Designing a minibinder against a PaaI family thioesterase

An arginine sits beside a phenylalanine on a loop of the target, a PaaI family thioesterase from Nonomuraea. The site continues along a strand and across helical residues, mostly hydrophobic apart from an aspartate. The binder has 81 residues.

Target sequence: MDPDQGTIEVAFEASDRFTNPVGVIQGGFLAAMLDDTLGPALVATLPAGQFAPTLDLHVQFLRPARPGRLVGRGRVVRRGRQVCFMSGELLGPDGEPVAVATATAHIQSIGP

Starting binder: SRRELADKLLDEFEEYIEEEYGEVVLSSVAPIPLSSDPDDDNYLVLIRQFFLDKEGFLRIASLSIRVENGKPVEIFFFEII

All structures here are computed and every outcome is inferred from a predicted interface, so nothing has been measured.

At the start, the binder's first strand pairs with the target through backbone hydrogen bonds to target A11, E13 and S15. The target's loop arginine is R17. Each variant is made from the baseline, the best design so far, and compared with it.

Is S27N with L46M beneficial, detrimental or neutral, given that binder S27 in the first strand shares a backbone hydrogen bond with target E13, while binder L46 in the second has no lasting contact? Detrimental, by prediction, and the baseline stays. No reliable complex emerges, so new contacts cannot be read. Asparagine tends to suit strands less well than serine and may disturb the pairing, but either mutation could be responsible.

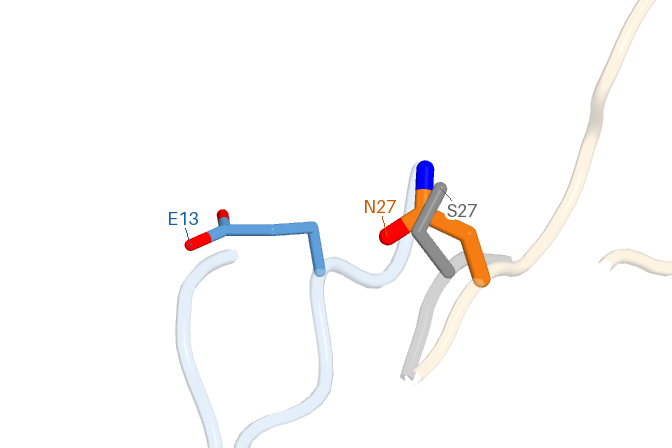
Binder mutation S27N is shown by target E13, with the old side chain gray, the new one orange and the target's residues blue. These views use one predicted model apiece and draw its polar contacts as dashes; the text goes by what most predictions agree on, which may be fewer bonds.

Will L10M, at a first-helix leucine that only grazes target E13, let the binder engage the target more strongly? Yes, much more strongly in the prediction, and this becomes the baseline. The methionine brushes target A11 and E13, while binder L52 gains packing against target F18 and binder L58 against target F29. Its own contacts hardly explain so large a gain, but a flexible side chain may let the wider interface settle.

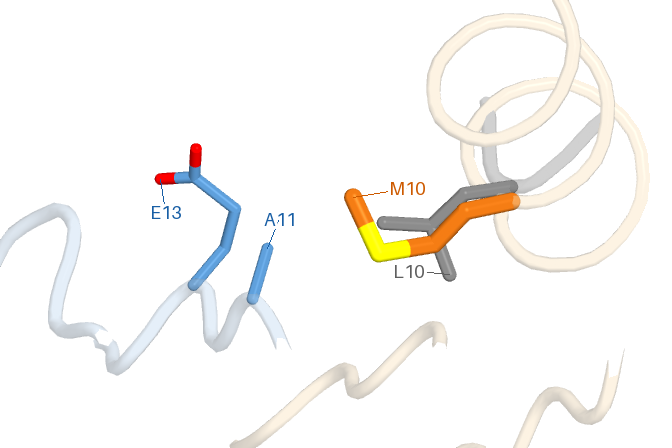
Binder mutation L10M is shown with target A11 and E13.

Do E23N and R48Q strengthen binding, when binder E23 in the first strand forms a salt bridge with target R17, and binder R48 in the second forms one with target D36? No, predicted binding gets far weaker, and both are dropped. The binder can no longer be placed with confidence. Neutral amides can hydrogen bond but cannot pair charges, which probably matters, though the cost cannot be divided between the two.

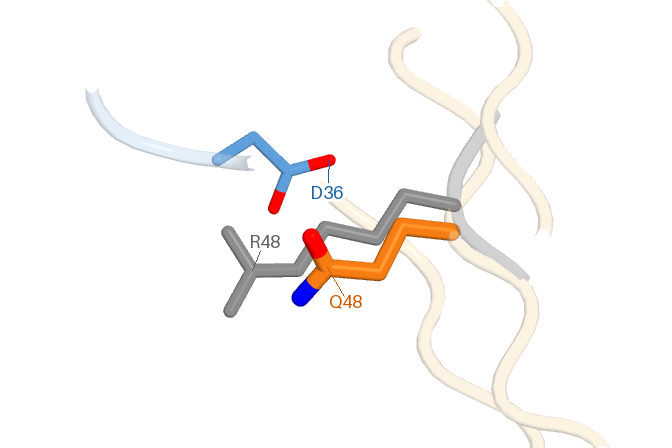
Binder mutation R48Q is shown with target D36.

Frankly, are R3F and S36N bad news for binding, with binder R3 in the first helix just reaching target R69, and binder S36 in a loop skimming target P3 and D4? No, good news: predicted binding rises, and both join the baseline. The phenylalanine rests against target E9 and A11, the asparagine has no lasting contact, and binder L58 loosens from target F29. The ring may help by covering the target strand, although neither mutation is tested alone.

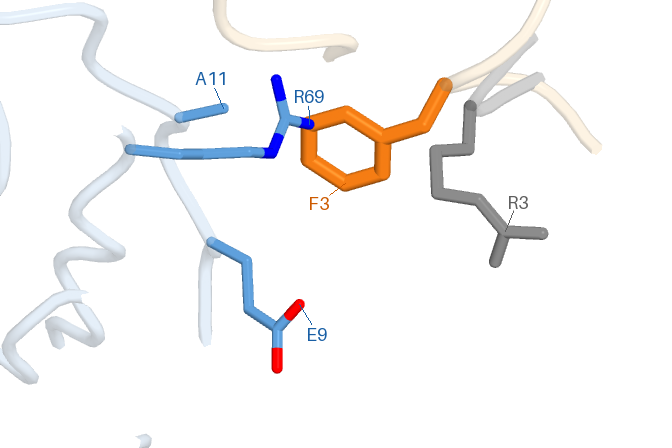
Binder mutation R3F is shown with target E9, A11 and R69.

Which word fits M10N with L58V, beneficial, detrimental or neutral, when binder M10 lightly touches target E13, and binder L58 in the third strand lightly touches target F29? Detrimental, with a large predicted loss, so the baseline holds. There is no dependable bound structure to inspect. Asparagine is polar and a poor helix former, and valine has less reach than leucine, so either could undo useful packing.

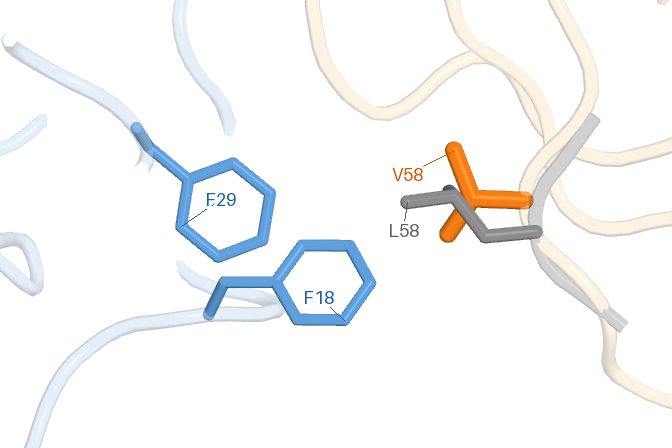
Binder mutation L58V is shown with target F18 and F29.

Will L26K, at a first-strand leucine nestled against target F12, A14 and M33, make the binder hold on more strongly? No, it is expected to hold far less strongly, and leucine stays. The prediction finds no convincing placement. This lone mutation puts a charge where the target offers a hydrophobic patch, and burying it without a partner is probably costly.

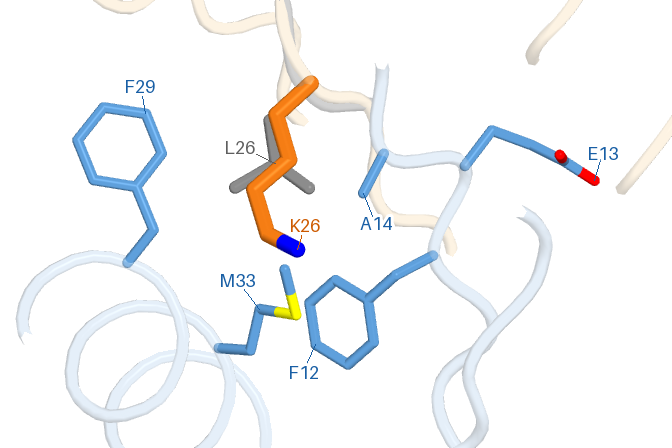
Binder mutation L26K, laid onto the earlier design's pose, is shown with target F12, E13, A14, F29 and M33.

Does P31L with L52A strengthen binding, where binder P31 in the first strand grazes target E9, and binder L52 in the second leans on target R17? No, modelled binding gets much weaker, and neither is kept. The new leucine finds no steady partner, the alanine scarcely reaches target R17, and binder F3 loses its packing on target E9 and A11. Alanine may be too short to support the target loop, while replacing proline may shift the strand.

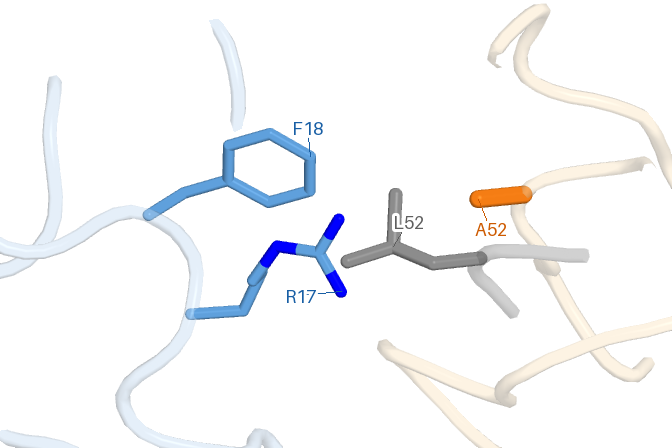
Binder mutation L52A is shown with target R17 and F18.

Are the first-strand mutations S27L and I32T bad news, given that binder S27 pairs with the backbone of target E13 and binder I32 now lies against target I8? Yes, predicted binding suffers badly, and the baseline is unchanged. With no trustworthy complex, the cause is uncertain. Threonine offers less hydrophobic surface than isoleucine, and leucine, like the earlier asparagine, may be too bulky in place of serine.

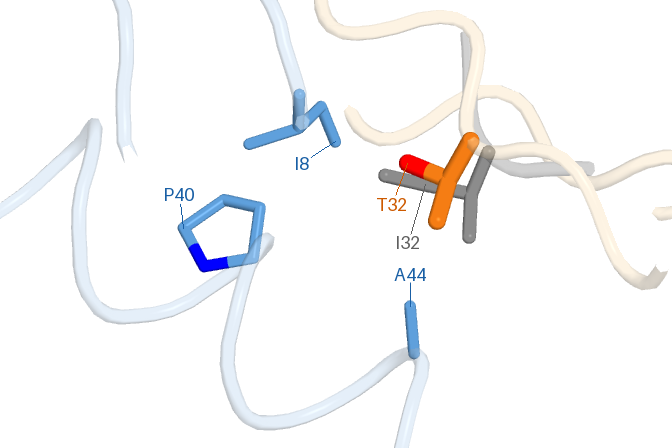
Binder mutation I32T is shown with target I8, P40 and A44.

Would you call F3Y with E23K beneficial, detrimental or neutral, when binder F3 covers target E9 and A11, and binder E23 pairs its charge with target R17? Strongly detrimental, as computed, and both are discarded. The tyrosine instead hydrogen bonds to the backbone of target M1, and the lysine has no lasting contact. Losing the salt bridge is a likely cause, consistent with the variant carrying E23N, though the ring's changed contacts may also count.

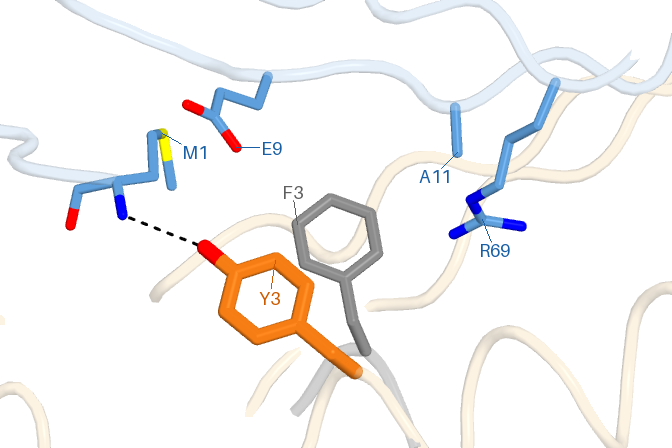
Binder mutation F3Y is shown with target M1, E9, A11 and R69.

Will V24H and V25T let the first strand engage more strongly, when binder V24 has no steady contact, and binder V25 hydrogen bonds through its backbone to target S15 while resting on target R17 and F18? No, predicted engagement is far weaker, so both valines stay. The threonine keeps those contacts, the histidine brushes target S15, and binder M10 gains packing on target E13. The contacts do not explain this loss. One possibility is that the target loop prefers a wholly nonpolar neighbour.

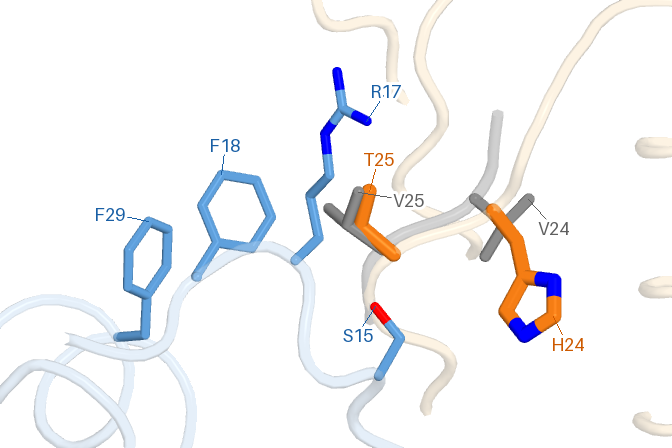
Binder mutations V25T and V24H are shown with target S15, R17, F18 and F29.

Does V25P alone, at that same valine beside target S15, R17 and F18, strengthen binding? No, computed binding gets far weaker, and the baseline stands. No bound arrangement is predicted with confidence. Proline has no backbone amide hydrogen to donate and restricts the chain's shape, so it probably breaks the pairing with target S15.

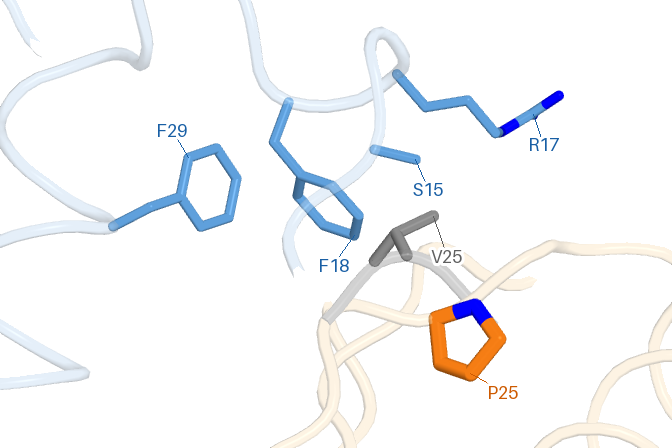
Binder mutation V25P is shown with target S15, R17, F18 and F29.

Honestly, is E14R with I81N bad news, when neither binder E14 in the first helix nor binder I81 in the fourth strand keeps any contact with the target? No, good news: predicted binding rises, and both are carried forward. The arginine just reaches target E13, and the asparagine still has no steady partner. Swapping a negative charge for a positive one near that glutamate may help, but the contact is faint and neither mutation can take sole credit.

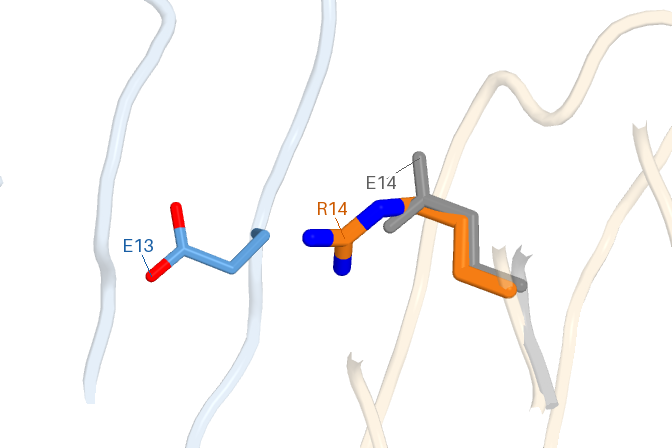
Binder mutation E14R is shown with target E13.

Is A30L beneficial, detrimental or neutral, at a first-strand alanine tucked against target V10 and P40? Detrimental, by a wide predicted margin, and alanine is retained. The leucine still meets target V10 but loses target P40, and binder F3 no longer lies against target E9 and A11. The space seems to suit a small side chain, with a larger one perhaps levering the binder out of position.

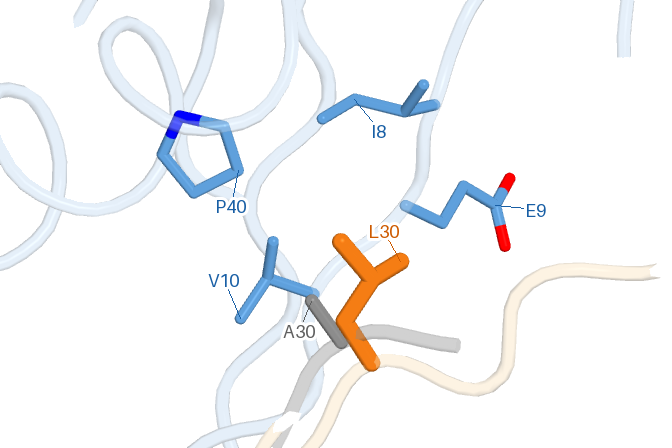
Binder mutation A30L is shown with target I8, E9, V10 and P40.

Will R48Y and L52Q give a stronger grip, where binder R48 forms its salt bridge with target D36 and binder L52 rests against target R17 and F18? No, the expected grip is far weaker, and neither is adopted. The binder's position becomes too uncertain to read contacts. Tyrosine removes the positive charge and glutamine makes a hydrophobic contact polar, so both of the second strand's footholds may be weakened.

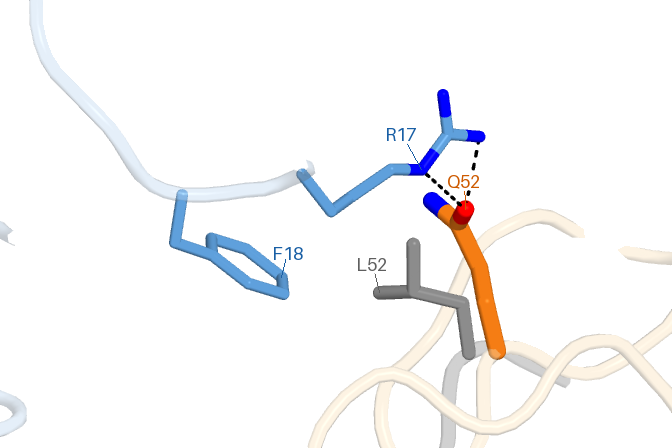
Binder mutation L52Q is shown with target R17 and F18.

Does R48Q with L52N strengthen binding, replacing the same arginine at target D36 and the same leucine at target R17 and F18? No, predicted binding gets weaker, and the baseline remains. The glutamine only grazes target D36, the asparagine only grazes target R17, and binder A30 loses its packing on target P40. Lost charge pairing and lost hydrophobic cover are again plausible causes. The drop is smaller than in the previous variant, perhaps because glutamine fits more easily than tyrosine.

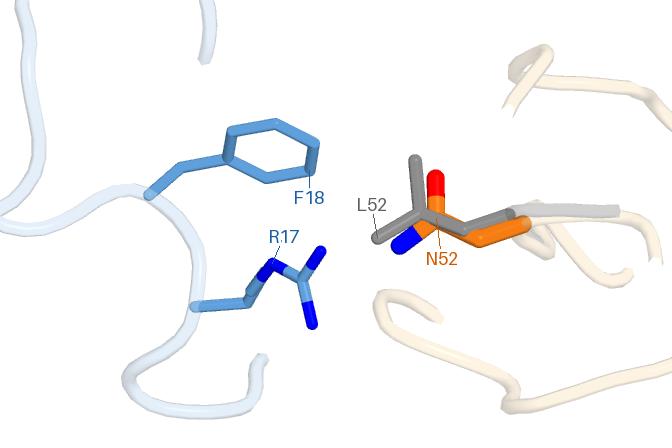
Binder mutation L52N is shown with target R17 and F18.

Plainly put, are V25R and V29M bad news, when these first-strand valines pair with the backbone of target S15 and A11 respectively, and the former also leans on target R17 and F18? Yes, modelled binding suffers greatly, and both are left behind. Both backbone pairings and the loop packing survive. The arginine adds a hydrogen bond to the backbone of target R17, and the methionine lies against target A11. Binder M10, L26 and P33 gain packing on target E13, F18 and M1 respectively, but binder F3 loses target E9 and A11, and binder A30 loses target P40. The longer side chains may shift the binder, trading useful contacts for poorer ones.

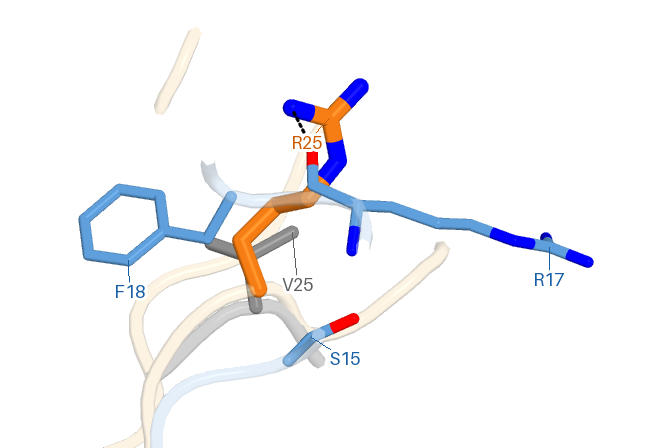
Binder mutation V25R is shown with target S15, R17 and F18.

The best design overall carries R3F, L10M, E14R, S36N and I81N. It is predicted to bind far better than the start, and its interface is modelled with confidence.

Final binder: SRFELADKLMDEFREYIEEEYGEVVLSSVAPIPLSNDPDDDNYLVLIRQFFLDKEGFLRIASLSIRVENGKPVEIFFFEIN

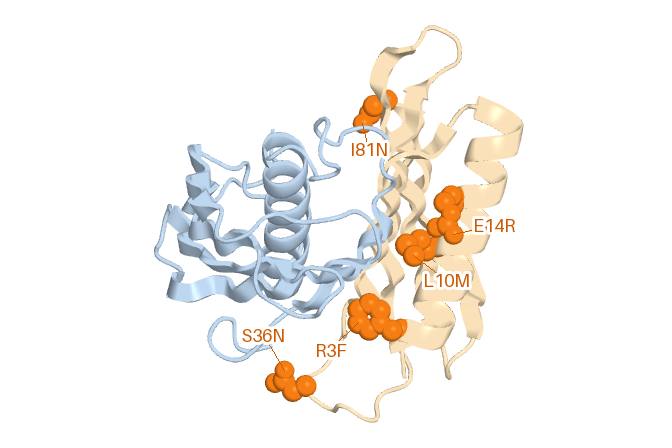
The whole final complex is shown with the target pale blue, the binder pale orange and the side chains that differ from the start as orange spheres.

So what does this target want from a binder? The predictions favor a paired strand, with binder V25, S27 and V29 bonded to the backbone of target S15, E13 and A11. Along it, they favor hydrophobic binder L26 against target F12, A14 and M33, and small binder A30 against target V10 and P40, each supported by a single mutation. Paired mutations suggest keeping a negative charge at binder position 23 for target R17 and a positive one at binder position 48 for target D36. They also point to nonpolar side chains at binder positions 25 and 52 for target R17 and F18, at 58 for target F29, and at 32 for target P40 and A44. Binder D7 and S28 keep polar links to target R69 and D36, but are never varied.

Every predicted gain includes a mutation in the binder's first helix, which ends up with phenylalanine at 3, methionine at 10 and arginine at 14, though only the methionine is tested alone. The predictions favor refining that helix while avoiding proline at binder position 25, charge at 26, bulk at 30, and the loss of the salt bridges to target R17 and D36.